A histidine sits on a helix at the target site in mini-ribonuclease 3 from Bacillota, offering a ring that can both stack and form hydrogen bonds. Alanine and leucine side chains make a small nonpolar patch nearby, bordered by arginines and glutamates. Nothing here has been assayed: all structures and all effects on binding are a model's predictions.

Target sequence: MNSMNPENYSPAAWAYVGDAYYELAMRLLTLQDGPKKMSVLHKETARFVRASFQALASHSIENMLSEEEREILRRGRNTKSGHIPKSASPTEYRLSTGVEGLIGYLYLTGREERAIEILKAMRGCKEEE

Starting binder, a 93-residue minibinder: GKKEAKKLAKEVLKAISKMKRFKKILKFYKELAKREKDDGRDFLIVNLAHLLSKNKKYKGVTQKDGSEIFEKAIKKLGVKTVMEIAEKFAKEN

This is the structural model for those sequences.
């Protein structure tokens, strides 16, 4: 697993991995905040995995990314996809796929600590007016 | 057509131009667009859509709906025209 080279895979494959890892990591971070009722855990997980949240939050992390990480994010954004879920606009889907691509890439290269740092920053993003 | 797209864009931009974050969104778009044109466009769409979905005049418009509205406006009119309209209303408030 640590010997994988993600450049042997498409950016869509990075997002495929990142979709799962992003949700797992967000659930774990929510648990680390302290004990909560299951209804609160599910509600917070649903919020953080929603494409609209990922799209808004993706711009909040731009300034913390390295040049390499920005390029990886852009390659995930620009990957072609067959079907956009009904819950997302085309733009929201592209931005969310970019985030998942970056998170997946970091996971595949053994940089889980960096992925968590980025996800913590995203959790601080406000969805306010 | 272009006429209808422009009329709708004016209507929605005028309504959201009164909201707190409107001027900040335009400023940050300009900063982003200098570095990455496509990133600026996507930022503008998503953040204006967020304001529209929170605007009292447009109850029932989701963030997804708003994103589609601004995507279409930019496709039909170009981002330059949308920004000219947005900046005009920003100055009026």
């Amino acid at each position: 697993m640590n010997s994988m080279n993600p450049e042997n895979y498409s950016p869509a494959a990075w997002a495929y991995v990142g979709d799962a890892y992003y949700e797992l990591a967000m659930r774990l971070l929510t648990l680390q905040d302290g004990p909560k009722k299951m209804s609160v855990l599910h509600k917070e997980t649903a919020r953080f995995v929603r494409a609209s949240f990922q799209a808004l939050a993706s711009h909040s992390i731009e300034n913390m990314l390295s040049e390499e990480e920005r390029e990886i994010l852009r390659r995930g954004r620009n990957t072609k996809s067959g079907h956009i879920p009904k819950s997302a606009s085309p733009t929201e889907y592209r931005l969310s796929t970019g985030v998942e691509g970056l998170i997946g890439y970091l996971y595949l290269t053994g940089r889980e600590e960096r992925a968590i740092e980025i996800l913590k920053a995203m959790r601080g993003c406000k969805e306010e007016e | 057509g272009k006429k209808e797209a422009k009329k709708l864009a004016k209507e929605v931009l005028k309504a959201i131009s009164k909201m707190k974050r409107f001027k900040k969104i335009l400023k940050f778009y300009k900063e982003l667009a200098k570095r990455e044109k496509d990133d600026g466009r996507d930022f503008l769409i998503v953040n204006l859509a967020h304001l529209l979905s929170k605007n009292k005049k447009y109850k029932g418009v989701t963030q997804k709906d708003g994103s589609e509205i601004f995507e279409k406006a930019i496709k039909k009119l170009g981002v330059k025209t949308v920004m000219e309209i947005a900046e005009k209303f920003a100055k009026e408030n």

The binder's third helix supplies much of the starting interface. Its F43 rests against that histidine, target H59, while its V46 meets the patch of target A55, L56 and L95. Binder R35, D39 and D42 form salt bridges with target E62, R77 and R94, respectively. Each trial modifies the best design so far, called the reference, and is compared with it. Substitutions always refer to the binder.

In trial 1, predicted affinity following E36->W/D42->Q/H50->R turns out far lower. In the reference, binder D42 pairs with target R94 and lies against T91 and L95, binder H50 touches target L56 and the acidic tail, and binder E36 only grazes target R74. Glutamine cannot keep the salt bridge, which may contribute, but the variant cannot be placed reliably on the target and no single substitution can be blamed.

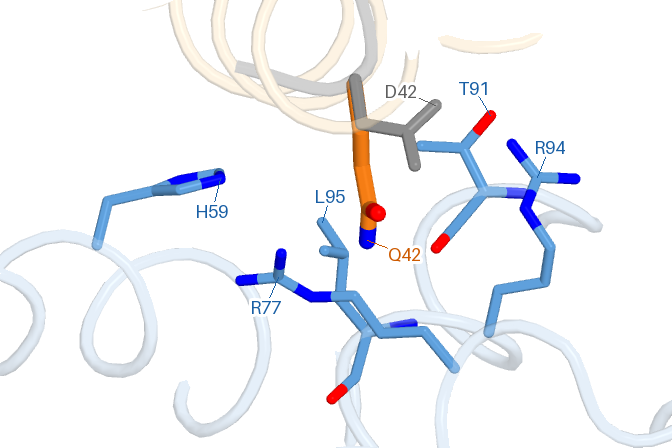
D42->Q overlaid on the earlier pose near target T91, R94 and L95, with the old side chain gray, the new one orange and target residues blue. The close-ups each come from a single predicted structure, whose polar contacts are dashed; only those that persist from model to model count as bonds in the text.

In trial 2, D42->E/S67->N/E71->V is predicted to bind far worse than the reference. Valine cannot reproduce the side-chain hydrogen bonding of binder E71 to target T91, and glutamate at 42 keeps the charge but may be too long for the pairing with target R94. Binder S67 has little contact to lose. These explanations are inferences, since the variant has no dependable bound structure.

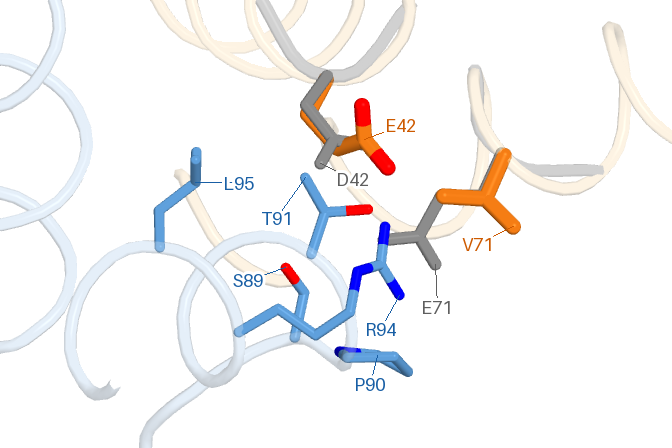
D42->E and E71->V overlaid on the earlier pose, with target S89, P90, T91 and R94.

In trial 3, E36->D/H50->R yields a binder predicted to be tighter. Binder R50 keeps the histidine's contacts with target L56 and E127, while the backbone hydrogen bond moves from target E128 to E127. Binder D36, like the glutamate before it, only brushes target R74. A positive side chain plausibly suits the acidic tail, but the contacts change too little to assign credit. Both substitutions enter the reference.

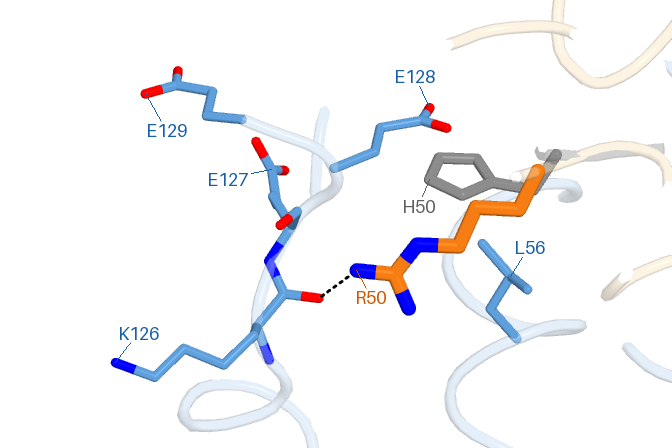
H50->R beside target L56, E127, E128 and E129.

If V46->L/R50->E is made, as in trial 4, binding is expected to be severely compromised. Binder V46 fits against target L56 and L95, and binder R50 lies against target L56 and E127. The variant's placement is uncertain, but glutamate would bring negative charge toward an acidic tail, and leucine's different branching may fit the patch poorly.

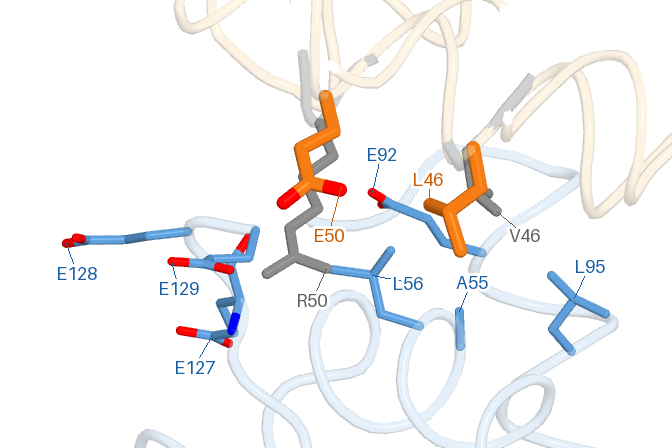
V46->L and R50->E with target A55, L56, L95 and E127 to E129.

In trial 5, computed affinity following D42->L/V46->T is lower. Binder L42 still touches target T91, R94 and L95 but gives up the salt bridge to R94, which binder D38 now makes. Binder T46 touches target A55 and L56 and loses L95. Threonine resembles valine in shape, so placing its hydroxyl on a nonpolar surface is a plausible cost.

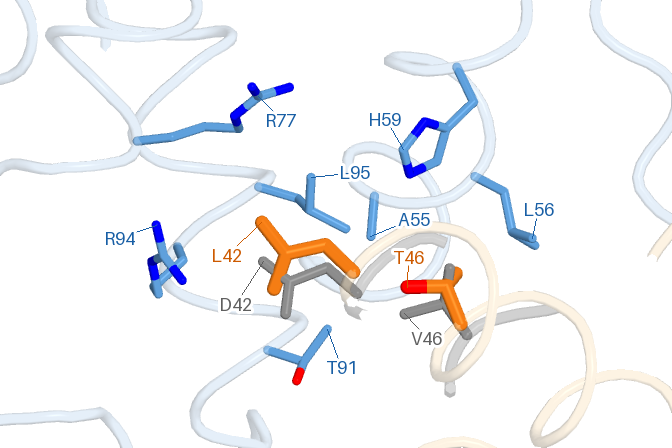
V46->T and D42->L with target A55, L56, T91, R94 and L95.

Relative to the reference, D42->L/Q63->K in trial 6 is predicted to bind better. Binder L42 lies against target R77, T91 and L95, and neighboring acids take up the charge pairing: binder D36 with target R77, and binder D38 with target R77 and R94. Binder K63 keeps the glutamine's contacts with target S52 and L56 and adds a salt bridge to target E128. Because trial 5 shares L42, the difference between them lies in keeping V46, gaining K63, or both. This variant becomes the reference.

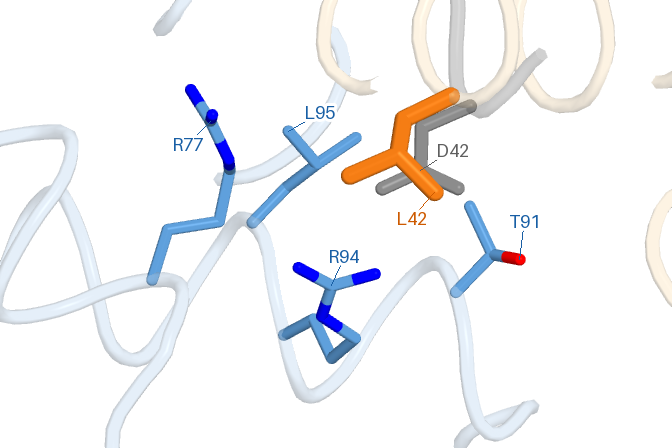
D42->L among target R77, T91, R94 and L95.

In trial 7, D38->Y/K64->H yields a much looser binder in the prediction, with no trustworthy docked arrangement. Tyrosine removes the charge through which binder D38 pairs with target R77 and R94, in a design already lacking D42. Histidine shortens binder residue 64, whose lysine runs along the target loop from K86 to S89. Either loss could matter.

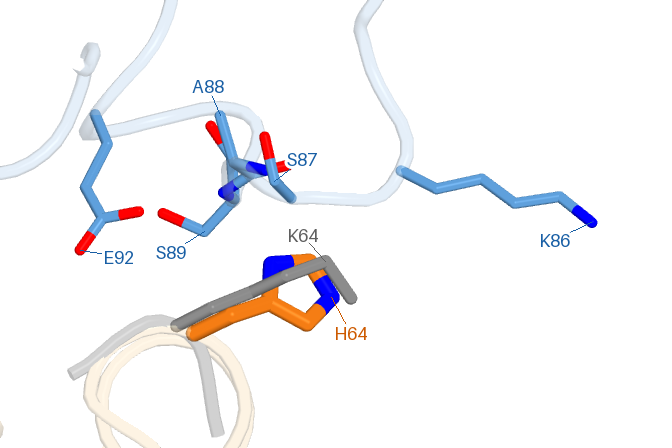
K64->H beside target K86, S87, A88 and S89.

With F28->R/D39->F/L42->D, in trial 8, binding is expected to improve. Binder D39 pairs with target R77 but also sits near the like charge of target E62. Phenylalanine removes that repulsion and spreads across target H59, E62, L73, R77 and L95, suggesting that the hydrocarbon parts of these side chains welcome a ring. The restored binder D42 regains target R94 as binder D38 loses its salt bridges, and residue 28 stays marginal before and after. The largest gain in contact is at 39, although its effect is not isolated. All three substitutions are carried forward.

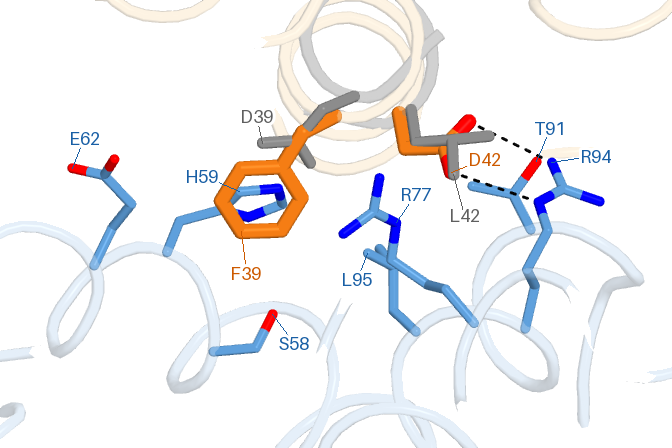
D39->F and L42->D with target H59, E62, R77, R94 and L95.

In trial 9, modelled affinity following D42->I/S67->Y turns out far lower. Isoleucine removes the salt bridge to target R94, while tyrosine adds bulk where serine only skims target S89 and E92. Trial 6 shows that a nonpolar residue at 42 can be tolerated, so isoleucine's shape, the changed surroundings or crowding at 67 may be involved. No reliable complex is available to distinguish them.

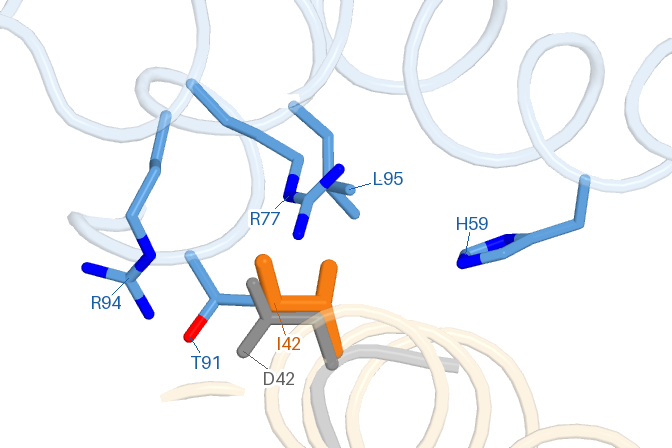
D42->I overlaid on the earlier pose, with target R77, T91, R94 and L95.

Relative to the reference, R35->K/F43->Y in trial 10 is predicted to bind about the same. Binder K35 preserves the salt bridge to target E62 and remains near the like charge of target R70, though no longer resting against it. Binder Y43 meets target H59 as phenylalanine does. Both substitutions conserve the local chemistry, and neither is adopted from this trial.

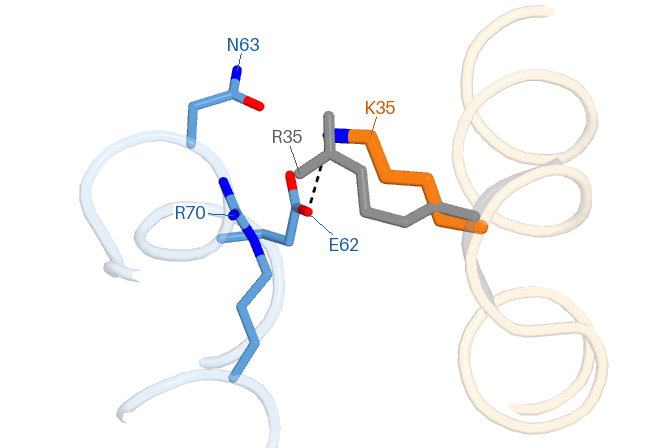
R35->K near target E62, N63 and R70.

In trial 11, D42->L/K63->E yields a binder computed to be far looser, and its position on the target is unresolved. Binder residue 42 again gives up its pairing with target R94. Glutamate replaces a lysine that touches target S52 and may be repelled by target E92 or E128. Since L42 accompanies an improvement in trial 6, the charge reversal is a reasonable suspect, although leucine may also cost more now that binder D39 is gone.

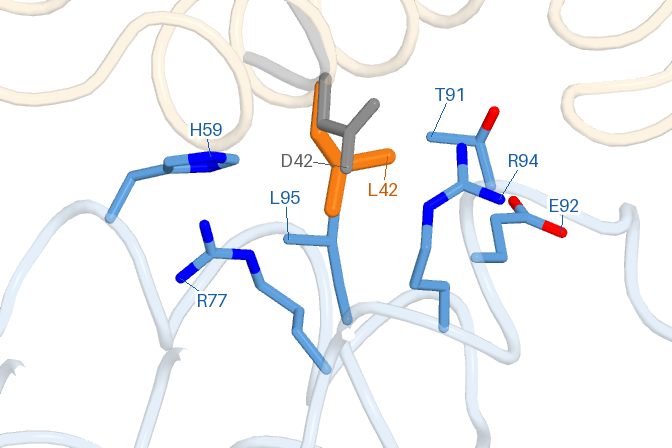
D42->L overlaid on the earlier pose, with target R77, T91, E92, R94 and L95.

If F39->Y/K63->A is made, as in trial 12, binding is expected to suffer. Binder Y39 gains a hydrogen bond to the backbone of target S58 but loses the phenylalanine's contacts with target H59 and L73. Binder A63 loses target S52 and scarcely reaches E92. The new hydrogen bond apparently fails to repay the lost packing.

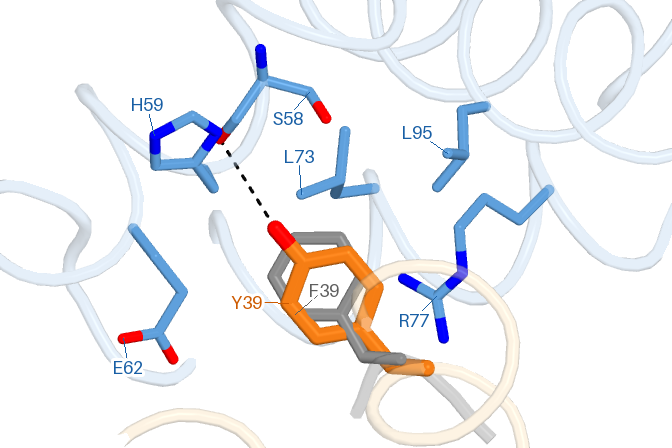
F39->Y among target S58, H59, E62, L73 and R77.

In trial 13, predicted affinity following F39->Y/R50->H/K63->A is essentially unchanged. Binder Y39 again misses target H59 and L73, and binder A63 makes little contact. Where binder R50 touches only target L56 in this reference, H50 also reaches target E127 and hydrogen bonds to the E128 backbone, while binder R21 gains a salt bridge to target E128. Only R50->H separates this variant from trial 12, so histidine appears to offset the loss here, which cautions against crediting arginine for trial 3. The reference stays.

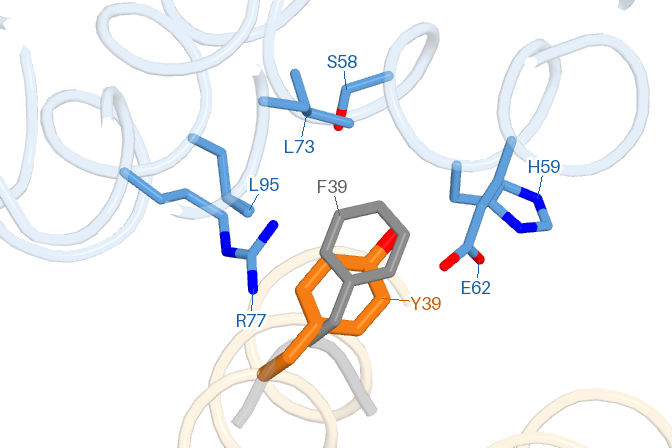
F39->Y with target H59, E62, L73, R77 and L95.

Relative to the reference, F43->Y/V46->I in trial 14 is predicted to bind better. Binder V46 touches target L56 and L95, whereas I46 reaches target A55, H59, T91 and L95. Binder Y43 keeps its hold on target H59, which binder R28 and L32 now also engage. Isoleucine retains valine's branching and adds a carbon, probably filling the patch more fully. The neutral result with Y43 in trial 10 points toward I46, though that trial also changed residue 35. Both substitutions join the reference.

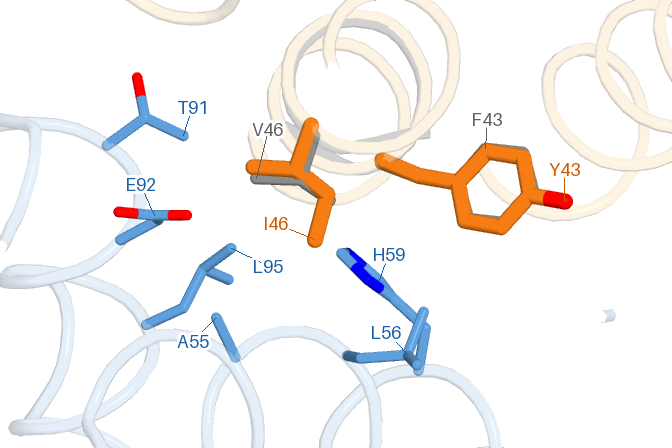
V46->I and F43->Y with target A55, L56, H59, T91 and L95.

In trial 15, D36->N/K63->R/S67->A yields a binder predicted to be roughly equivalent to the reference. Binder N36 loses the salt bridge to target R77. Binder R63, replacing a lysine by now hardly in contact, pairs with target E92 and hydrogen bonds to the backbone of target S87, while residue 67 remains peripheral. The gain and loss may cancel, and the reference is retained.

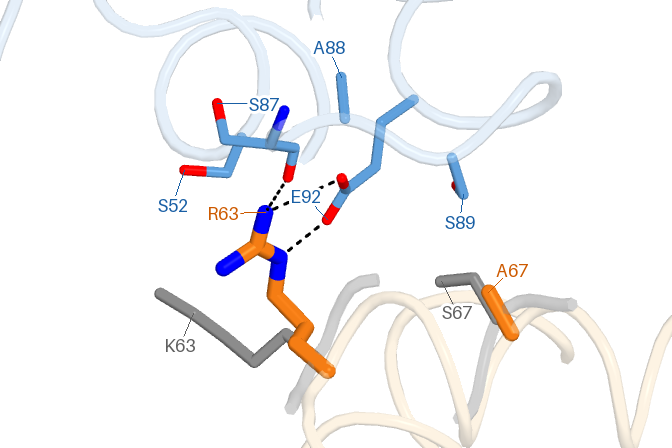
K63->R and S67->A near target S52, S87, S89 and E92.

With R41->Y/I46->Y, in trial 16, binding is expected to be badly compromised. Binder Y41 removes a like charge near target R94 but makes no lasting contact. Binder Y46 hydrogen bonds to the backbone of target S52 and touches target A55, L56, E92 and L95, giving up H59 and T91. Binder L32, F39 and Y43 also lose interactions with target H59, suggesting that the large ring displaces the binder from the histidine. The variant is set aside.

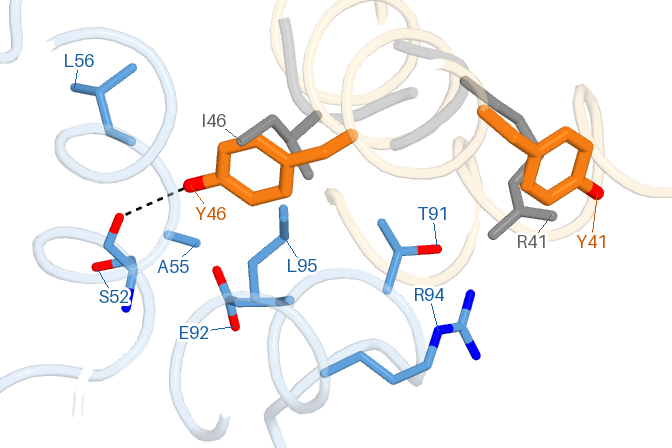
I46->Y and R41->Y with target S52, A55, L56, E92, R94 and L95.

The best design overall is that of trial 14, which is predicted to bind far better than the start and has a confidently modelled interface. It carries F28->R/E36->D/D39->F/F43->Y/V46->I/H50->R/Q63->K, with residue 42 back at its original aspartate.

Final binder: GKKEAKKLAKEVLKAISKMKRFKKILKRYKELAKRDKDFGRDYLIINLARLLSKNKKYKGVTKKDGSEIFEKAIKKLGVKTVMEIAEKFAKEN

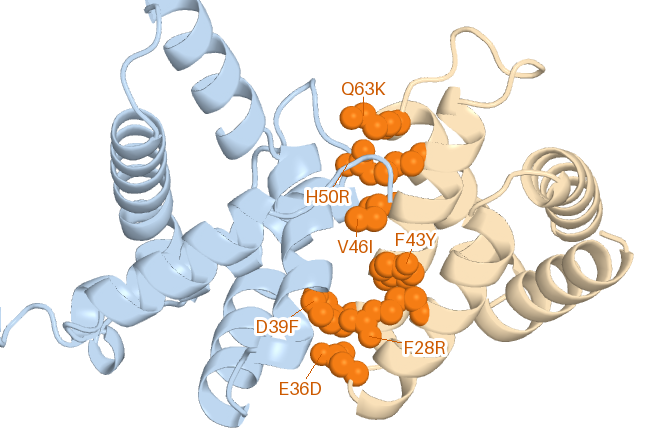
The final complex, with the target pale blue, the binder pale orange and the side chains that differ from the start as orange spheres.

The predictions favor a binder that surrounds target H59 and covers the neighboring nonpolar surface, using phenylalanine at 39, phenylalanine or tyrosine at 43 and isoleucine at 46, supported by binder L32. Around this center they favor complementary charges: aspartates at 36 and 42 for target R77 and R94, and arginine or lysine at 35 for target E62. Leucine at 42 appears workable where nearby binder acids pair with those arginines instead. Arginine or histidine suits position 50, and lysine or arginine suits 63. Every improved design keeps binder K64 along the target loop from K86 to S89, and binder E71 hydrogen bonded to target T91.

The predictions disfavor threonine, leucine or tyrosine at 46, glutamate at 50 or 63, and leaving target R94 without an acidic partner, and they show no advantage for a hydroxyl on the ring at 39. Each of these cautions is inferred from substitutions made in combination.